# Nanobody substitutions against a GTP-binding protein

The target is a GTP-binding protein from Pseudomonadota.

Target sequence: MESVFIAGSITIKSLPSLFVEKLDSLIAANLAVVIGDANGVDRAVQSILDDRGAANVTVFCSGKVPRNNLGNWPVKEIYSTAEPGTKAFFTAKDMAMAETAELGLMLWDAKSTGTLSNVIELTRRGKKTVVFVNKMDAFTIIRGVQDLQNLLKVMSDGALDQAEKKIGLSAALRKLTQQQAGFSF

Starting nanobody, numbered sequentially along the chain: DVQLVESGGGLVHPGGSLRLSCAASGRSFSPYAMGWFRQAPGKDREFVAAISARDGSTYYADSVQGRFTISRDNDKNSVYLQMNSLKPEDTAVYYCAAEFLEVDLPDPDSYDYWGRGTQVTVSS

Computed backbone of the complex, before any changes:
Amino acid sequence: MESVFIAGSITIKSLPSLFVEKLDSLIAANLAVVIGDANGVDRAVQSILDDRGAANVTVFCSGKVPRNNLGNWPVKEIYSTAEPGTKAFFTAKDMAMAETAELGLMLWDAKSTGTLSNVIELTRRGKKTVVFVNKMDAFTIIRGVQDLQNLLKVMSDGALDQAEKKIGLSAALRKLTQQQAGFSF
Amino acid sequence: DVQLVESGGGLVHPGGSLRLSCAASGRSFSPYAMGWFRQAPGKDREFVAAISARDGSTYYADSVQGRFTISRDNDKNSVYLQMNSLKPEDTAVYYCAAEFLEVDLPDPDSYDYWGRGTQVTVSS
């Protein structure tokens, strides 16, 4: 069964209509949805999925109790040895979702490093990610490092500086470039 | 498991017609955009035609516009390419492909599933 990791920026509280249309397509196809328990996009997507009666949803959370589970869906509990509240603690959940799903669908404010990290991780795993960039009101496809580099062009200098500081963006891109140079295409 | 299987290829004289079929299995393809691509020896895979899942809109490469028609039958889980007025330059392996989360229909990188292809040869 096709499975989709849906995530996005915690700052986005309202889903664009084009993104909602894409969710309706997922629901009509009864595809498996893999989603986190965060506020922002996670909660907003959960609200739409619940309103539409979607059943094929799994909510991933760090530890036993999800912050949000609006549709009372099955929960996948992710345990990390990292200290609660740290990046490493929350990263374990995101890594589990990226491993589980076959592709990604992201709603991104062109700034959030958590969403960008999810895109990078799916790219590293050779998985397609469809990214809706909120300020562009448009989808784009990420399959490789060149697509990712094109995506980064929508970021301000300030957003790029924060991504470098928080997730080591330059090193991550170099690692992806080395990995993709090893593939025959 | 999704599978796409093309059929209907063969040898045809210039000016002739062929109808390609793509039978899909493993799930309903009604939510998928469907496309046809082709690859001639020594060349890159190129876009031929696509049909949107959202509204049934059709898109064609300039080289086939007016000669080829893509259609689908969701009840039979199938997509078709009617090829008329065939030319020697249409000679290629033709691939059926499917795209979920429809984004860019002419871009082969948008497509998630691919068939194994069927040979079309246009020769006198």
């Amino acid at each position: 069964m096709e499975s989709v990791f849906i995530a996005g920026s915690i700052t986005i509280k309202s889903l664009p209509s084009l993104f909602v249309e894409k969710l309706d397509s997922l629901i009509a196809a009864n595809l498996a949805v893999v989603i986190g328990d965060a506020n922002g996009v996670d909660r907003a997507v959960q609200s739409i999925l619940d309103d539409r009666g979607a059943a094929n949803v799994t909510v991933f959370c760090s530890g036993k109790v999800p912050r949000n589970n609006l549709g009372n869906w099955p929960v996948k509990e992710i345990y990390s040895t990292a200290e609660p509240g740290t990046k490493a603690f929350f990263t374990a959940k995101d890594m589990a979702m990226a491993e589980t799903a076959e592709l990604g669908l992201m709603l991104w404010d062109a700034k959030s490093t958590g969403t960008l990290s999810n895109v990078i991780e799916l790219t590293r795993r050779g998985k397609k990610t469809v990214v809706f960039v909120n300020k562009m009101d448009a989808f784009t496809i990420i399959r490789g490092v060149q697509d990712l580099q094109n995506l980064l062009k929508v970021m301000s200098d300030g957003a790029l500086d924060q991504a470098e500081k928080k997730i080591g963006l330059s090193a991550a891109l170099r690692k992806l470039t080395q990995q993709q140079a090893g593939f025959s295409f | 498991d999704v599978q796409l299987v093309e059929s209907g290829g063969g040898l045809v004289h210039p000016g002739g017609s062929l109808r390609l079929s793509c039978a899909a299995s493993g799930r309903s393809f009604s939510p998928y955009a469907m496309g046809w691509f082709r690859q001639a020896p020594g060349k890159d895979r190129e876009f031929v035609a696509a049909i949107s899942a959202r509204d049934g809109s059709t898109y064609y490469a300039d080289s086939v516009q007016g000669r080829f028609t893509i259609s689908r039958d969701n009840d039979k889980n199938s997509v078709y390419l009617q090829m008329n007025s065939l030319k020697p330059e249409d000679t290629a392996v033709y691939y059926c492909a499917a795209e979920f989360l429809e984004v860019d229909l002419p871009d082969p990188d948008s497509y998630d599933y691919w068939g194994r292809g069927t040979q079309v040869t246009v020769s006198s």

All structures and binding outcomes here are computed predictions, not measurements.

## Mutant 1

Q: What happens on changing the binder's arginine 27 to isoleucine in CDR1 and glutamate 102 to glutamine in CDR3?

A: The pair gives a predicted loss against the starting design. Originally, Arg27 forms a salt bridge with the target's Glu2, and binder Glu102 makes a backbone hydrogen bond to the target's Lys22. The mutant cannot be placed reliably on the target. Both substitutions remove a charge near an oppositely charged partner, so either could be responsible.

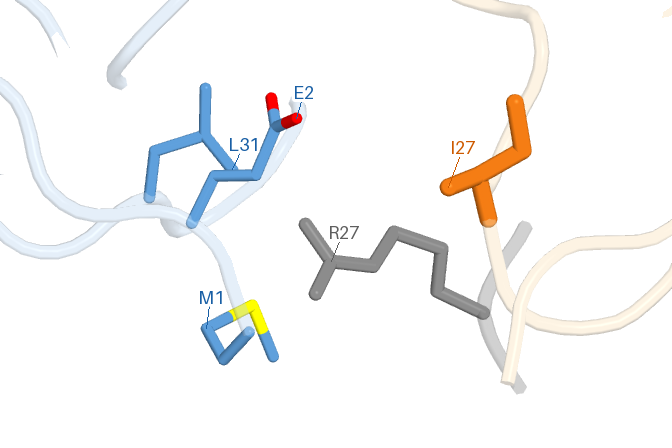
Arginine 27 to isoleucine near target Met1, Glu2 and Leu31, with the old side chain gray, the new one orange and target residues blue. The close-ups each come from a single predicted structure, whose polar contacts are dashed; the text follows the consensus of the predictions, so the two can differ.

## Mutant 2

Q: How does the starting design respond to tyrosine 32 to arginine in CDR1, with phenylalanine 100 to isoleucine in CDR3?

A: The calculation favors this mutant. Tyr32 only grazes the target's Glu2, whereas Arg32 forms a salt bridge with it. Phe100 lies against target Leu26 and Leu31; the smaller Ile100 keeps Leu31 and trades Leu26 for Glu2. Binder Leu101 also reaches target Leu105, while Arg27 stops nestling against Glu2. The new charge pair plausibly helps, though neither substitution is tested alone. Both are carried forward in the best design so far.

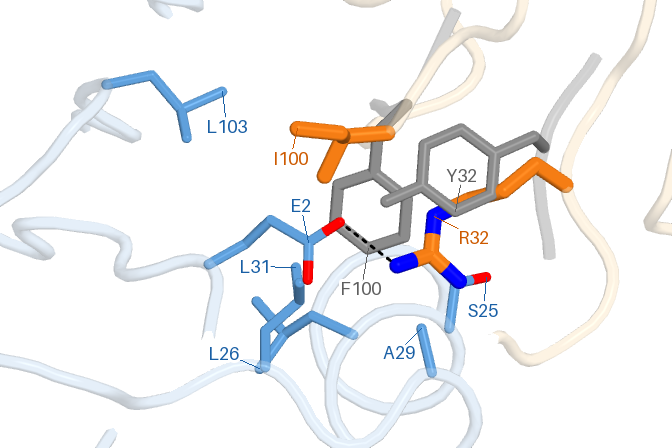
Tyrosine 32 to arginine and phenylalanine 100 to isoleucine, with target Glu2, Leu26 and Leu31.

## Mutant 3

Q: What follows from aspartate 109 to tryptophan and aspartate 112 to glutamate, both in CDR3?

A: A predicted loss follows, and neither is kept. Trp109 preserves the backbone hydrogen bond and contact that Asp109 has with the target's Arg143. Asp112, however, forms salt bridges with target Lys128 and Arg143, and Glu112 holds only Lys128. The longer acid may be poorly placed to serve both, although tryptophan's bulk could also matter.

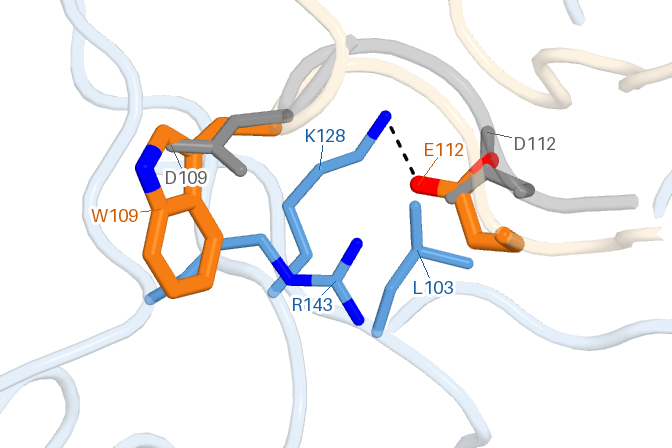
Aspartate 109 to tryptophan and aspartate 112 to glutamate, with target Leu103, Lys128 and Arg143.

## Mutant 4

Q: What does aspartate 109 to serine do by itself?

A: Predicted binding is essentially unchanged. Ser109 retains the backbone hydrogen bond to target Arg143 but no longer rests against that residue, while binder Arg27 settles against target Met1 and Glu2. The charge at 109 therefore seems dispensable. The best design so far remains mutant 2.

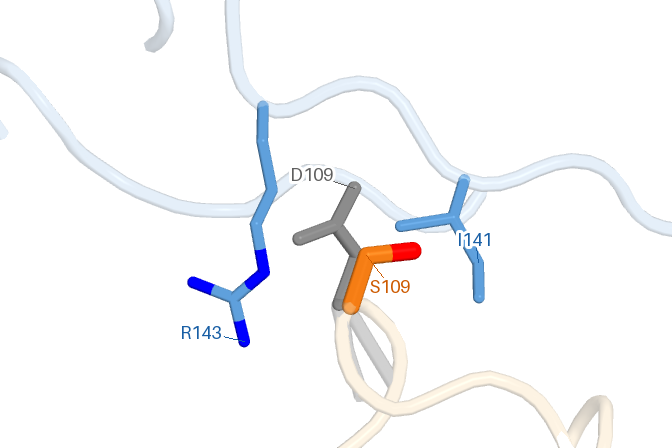
Aspartate 109 to serine beside target Ile141 and Arg143.

## Mutant 5

Q: How does aspartate 109 to threonine fare alongside serine 110 to valine?

A: It is strongly disfavored by the calculation, and the pair is dropped. Asp109 and Ser110 make backbone hydrogen bonds to target Arg143 and Lys128, respectively, but the mutant has no dependable binding pose. Threonine and valine both branch next to the backbone, which might distort this stretch of CDR3.

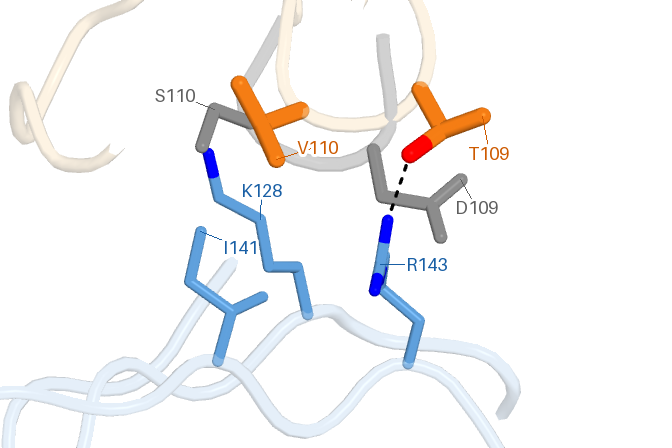
Aspartate 109 to threonine and serine 110 to valine, with target Lys128, Ile141 and Arg143.

## Mutant 6

Q: What is the effect of serine 110 to aspartate with tyrosine 113 to alanine, at the end of CDR3?

A: The result is a predicted loss, so neither is retained. Asp110 keeps the backbone hydrogen bond to target Lys128, adds a salt bridge to it and touches target Ile141. Ala113 gives up the tyrosine's hydrogen bond and contact with target Glu2, and binder Leu101 leaves target Leu105. An added salt bridge does not guarantee a predicted gain, though the cost cannot be assigned to either substitution.

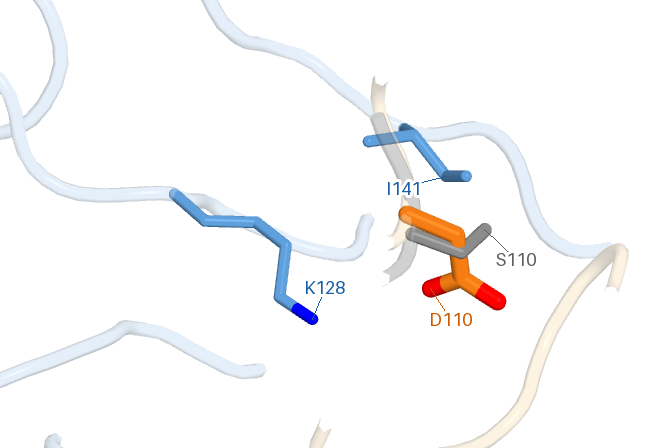
Serine 110 to aspartate beside target Lys128 and Ile141.

## Mutant 7

Q: What happens with arginine 32 to lysine in CDR1?

A: The calculation has no real preference, and Arg32 stays. Lysine forms the same salt bridge with target Glu2, and binder Arg54 in CDR2 picks up one with target Glu21. Position 32 appears to work with either positive side chain.

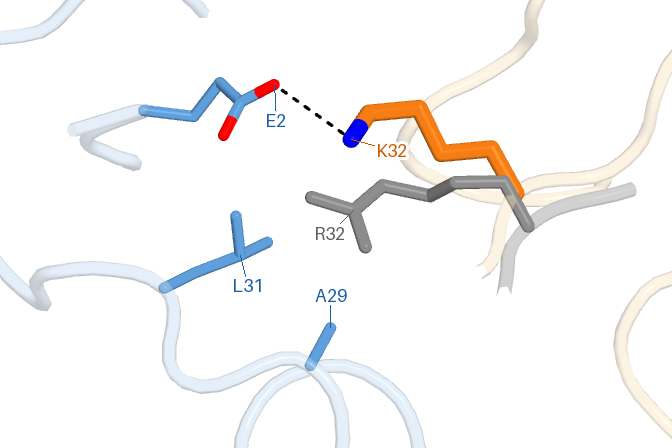
Arginine 32 to lysine, with target Glu2, Ala29 and Leu31.

## Mutant 8

Q: What comes of aspartate 107 to tyrosine and serine 110 to arginine in CDR3?

A: They bring a large predicted loss and are discarded. Asp107 only brushes target Ile141, and Ser110 makes its backbone hydrogen bond to target Lys128; with the replacements, no trustworthy pose emerges. Both are bulkier, and together they make the loop more positive near target Lys128 and Arg143, so crowding and repulsion are both plausible.

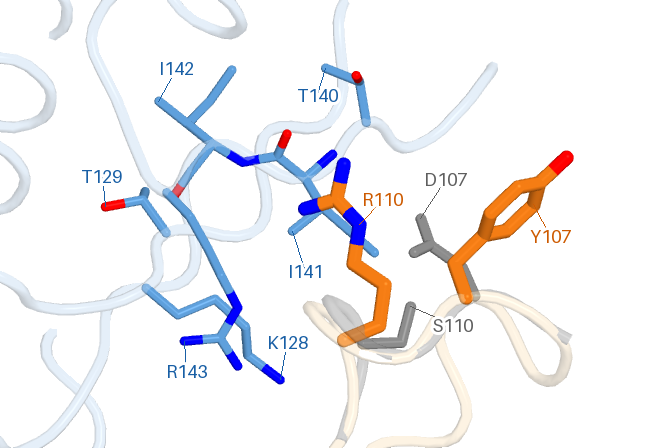
Aspartate 107 to tyrosine and serine 110 to arginine, overlaid on the earlier design's pose near target Lys128, Ile141 and Arg143.

## Mutant 9

Q: How does serine 30 to glutamine in CDR1 compare with the best design so far?

A: It is about level in the calculation and is not adopted. Both side chains lie against Ala29 on a target helix. Glutamine finds no new partner, so its extra length apparently goes unused.

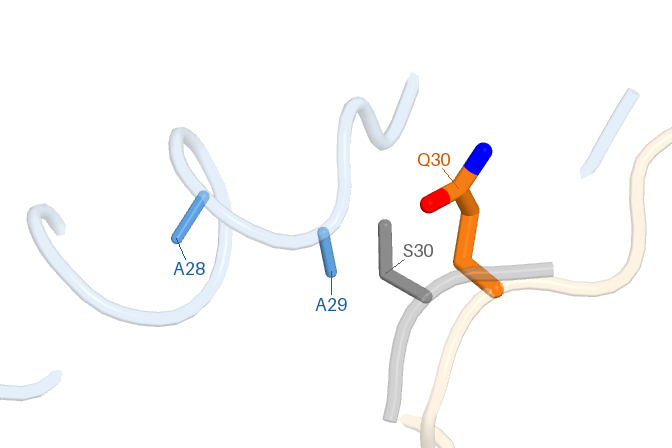
Serine 30 to glutamine beside target Ala28 and Ala29.

## Mutant 10

Q: What does valine 103 to tyrosine do in CDR3?

A: The calculation heavily disfavors it, and valine stays. Binder Val103 sits against Val130 and Ile141, hydrophobic residues on the target's strands. With tyrosine, the complex cannot be modelled with confidence. A large ring with a polar tip probably does not fit where the compact valine does.

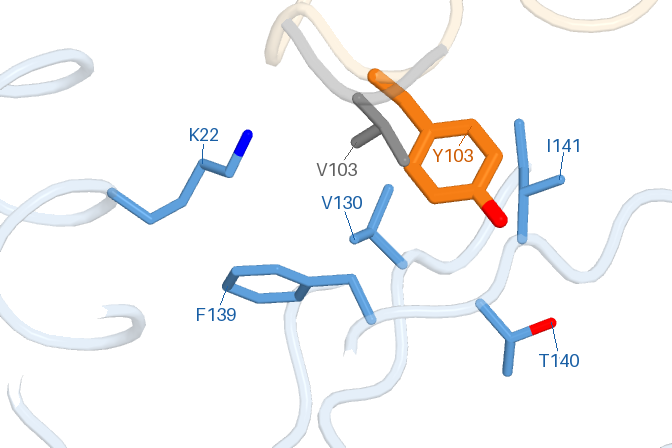
Valine 103 to tyrosine, with target Val130, Phe139 and Ile141.

## Mutant 11

Q: What results from serine 30 to valine in CDR1 plus aspartate 104 to serine in CDR3?

A: There is no appreciable predicted change, and mutant 2 still stands. Val30 touches target Ala29, as serine and glutamine do. Ser104 loses the aspartate's marginal contact with target Ile141, while binder Asp112 draws against target Lys128. Positions 30 and 104 both look peripheral.

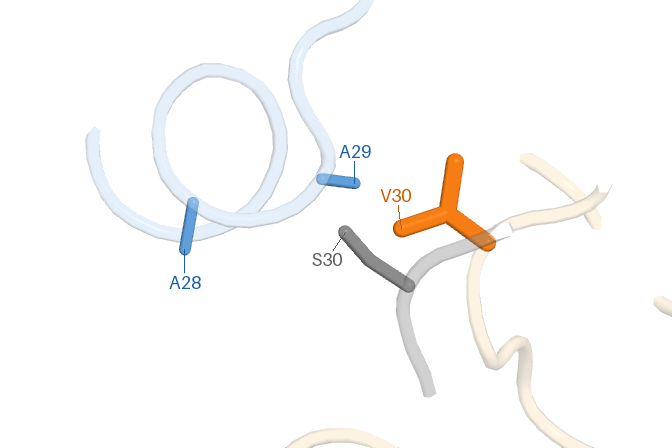
Serine 30 to valine beside target Ala28 and Ala29.

## Mutant 12

Q: How do aspartate 109 to leucine and tyrosine 111 to proline fare in CDR3?

A: The predicted loss is large, and both are left behind. The original residues each make a backbone hydrogen bond to target Arg143, whereas the mutant's placement is uncertain. Proline restricts the backbone and lacks an amide hydrogen, so it may reshape the loop, but leucine's share is unknown.

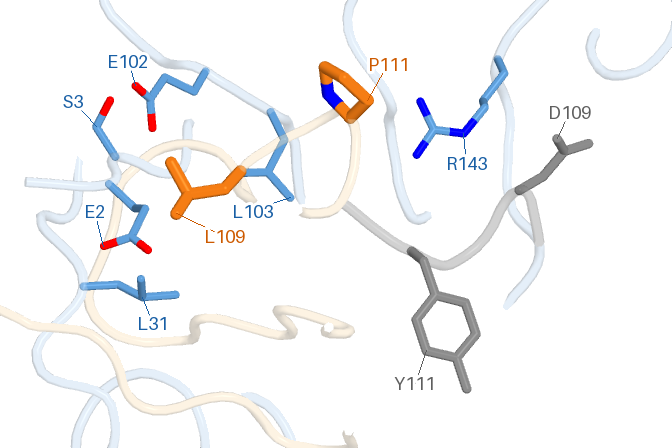
Aspartate 109 to leucine and tyrosine 111 to proline, overlaid on the earlier design's pose with target Glu2, Leu103 and Arg143.

## Mutant 13

Q: What about tyrosine 111 to glutamine with tyrosine 113 to lysine?

A: This pair is sharply disfavored by the calculation and is not kept. Tyr111 has a backbone hydrogen bond to target Arg143, and Tyr113 hydrogen-bonds to target Glu2. Lysine might seem a good match for that glutamate, yet no convincing complex results. Tyr111 may support the loop's shape, or a positive charge at 113 may be unwelcome.

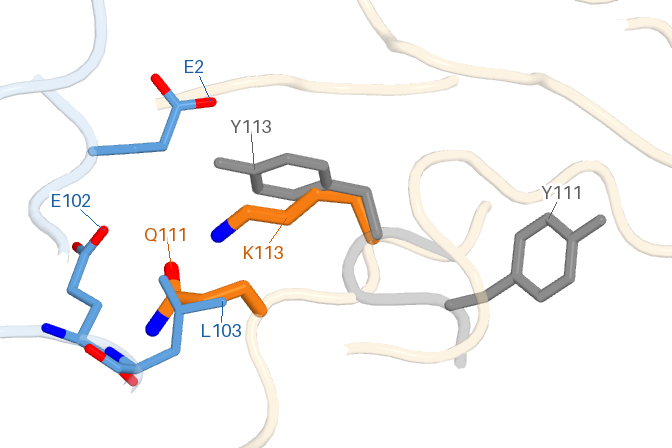
Tyrosine 111 to glutamine and tyrosine 113 to lysine, overlaid on the earlier design's pose with target Glu2, Glu102 and Leu103.

## Mutant 14

Q: What does tyrosine 113 to aspartate do alone?

A: It produces a large predicted gain and becomes the best design so far. Asp113 has no lasting contact with the target, giving up the tyrosine's hold on Glu2. Instead, binder Arg27 lies against target Glu2 and forms salt bridges with it and target Glu102. Binder Leu101 loses touch with target Lys22 and Leu105, and Asp109 no longer leans on target Arg143.

The benefit seems indirect, perhaps through a better position for Arg27. Alanine and lysine also remove the ring, but appear only in disfavored pairs, so the aspartate's charge may matter.

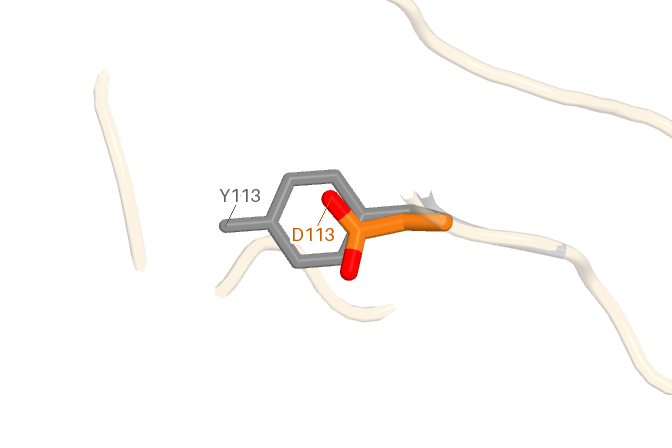
Tyrosine 113 to aspartate, with the previous binder overlaid on the mutant's pose and no target residue near enough to draw.

## Mutant 15

Q: How does this design respond to leucine 101 to phenylalanine in CDR3?

A: A large predicted loss results, so leucine stays. Leu101 fits against target Leu26, Leu103 and Val130. Phenylalanine keeps these, reaches target Lys22, Leu105 and Lys128, and adds a backbone hydrogen bond to Lys22. However, binder Arg27 loses Glu2, and binder Arg54 leaves target Ser25 and comes near the like-charged Lys22. The ring seems to gain local contact at the expense of the wider fit.

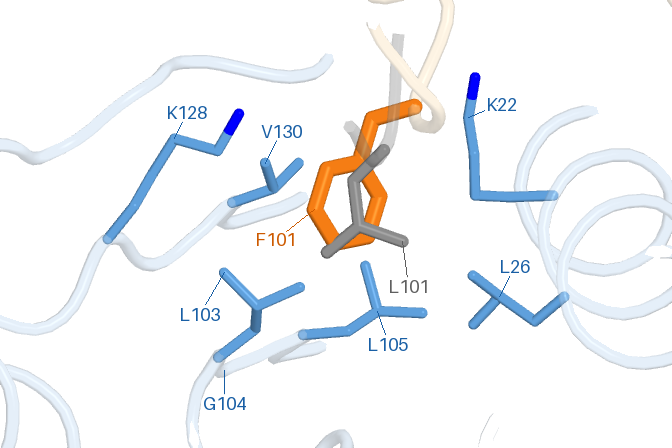
Leucine 101 to phenylalanine, with target Lys22, Leu26, Leu103, Leu105, Lys128 and Val130.

## Mutant 16

Q: What happens with leucine 101 to tryptophan and tyrosine 111 to tryptophan?

A: The calculation strongly disfavors the pair, and mutant 14 stands. Trp101 adds contacts with target Lys22 and Leu105, but Trp111 loses the backbone hydrogen bond to target Arg143, and the binder shifts. Its Ile100 now meets target Lys22 and Ser25, its Pro31 moves from target Leu31 toward Ala28, and its Arg27 loses target Glu102. As with phenylalanine, excess bulk at 101 is a likely cause, though Trp111 may contribute.

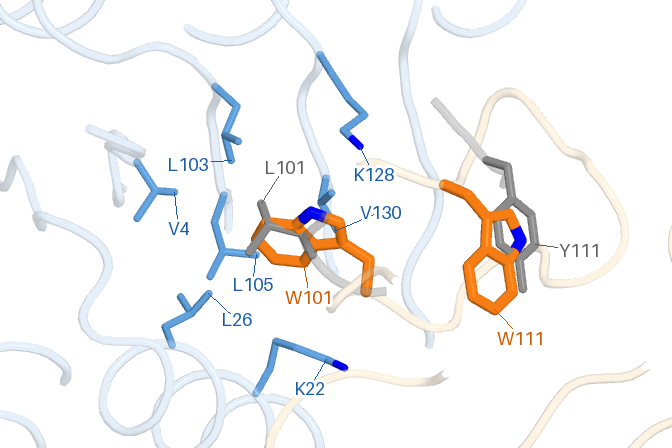
Leucine 101 to tryptophan and tyrosine 111 to tryptophan, with target Lys22, Leu26, Leu103 and Val130.

## Mutant 17

Q: What follows from phenylalanine 29 to leucine in CDR1 together with aspartate 109 to serine in CDR3?

A: The pair yields a predicted gain, and both are kept. Neither side chain at binder position 29 steadily touches the target, and Ser109 retains the backbone hydrogen bond to target Arg143, so these contacts do not explain the result. Serine alone is neutral in mutant 4, which hints at a role for Leu29, but that comparison uses a different background.

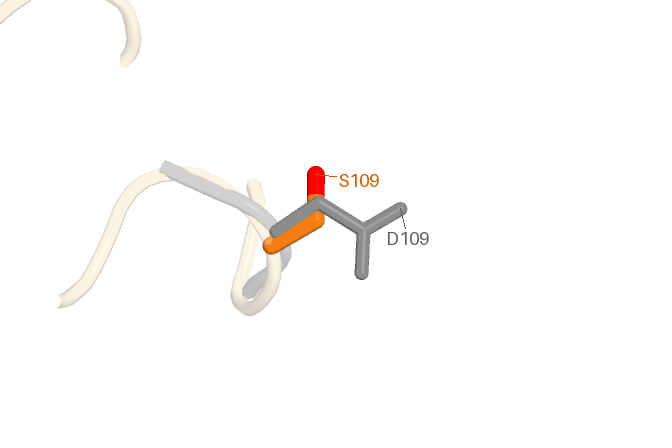
Aspartate 109 to serine, with no target residue near enough to draw.

## What the target wants from a binder

Mutant 17 is the best design overall, with a confidently modelled interface and a large predicted gain over the start. It carries Leu29, Arg32, Ile100, Ser109 and Asp113.

Final sequence: DVQLVESGGGLVHPGGSLRLSCAASGRSLSPRAMGWFRQAPGKDREFVAAISARDGSTYYADSVQGRFTISRDNDKNSVYLQMNSLKPEDTAVYYCAAEILEVDLPDPSSYDDWGRGTQVTVSS

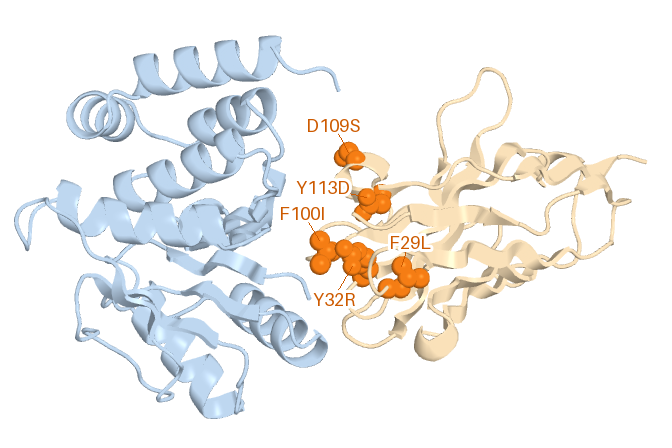
The final complex, with the target pale blue, the binder pale orange and side chains that differ from the start as orange spheres.

The predictions favor positive side chains in CDR1: Arg27 pairs with target Glu2 and Glu102, and arginine or lysine at 32 pairs with Glu2. In CDR3, they favor modest aliphatic side chains, with Ile100, Leu101 and Val103 covering the target's Leu103, Val130, Phe139 and Ile141. Binder Glu102 adds a backbone hydrogen bond to target Lys22.

Facing target Lys128 and Arg143, the favored arrangement has Asp112 bridging both, with small serines at 109 and 110 making backbone hydrogen bonds to Arg143. Aspartate is favored at 113 despite making no steady contact, while position 30 tolerates variety.

The predictions argue against aromatic rings at 101 and 103. Replacing Ser110 or Tyr111 also looks risky, although those substitutions are tested only in pairs. Extra contacts at one position are not favored when they cost the charge pairs around it.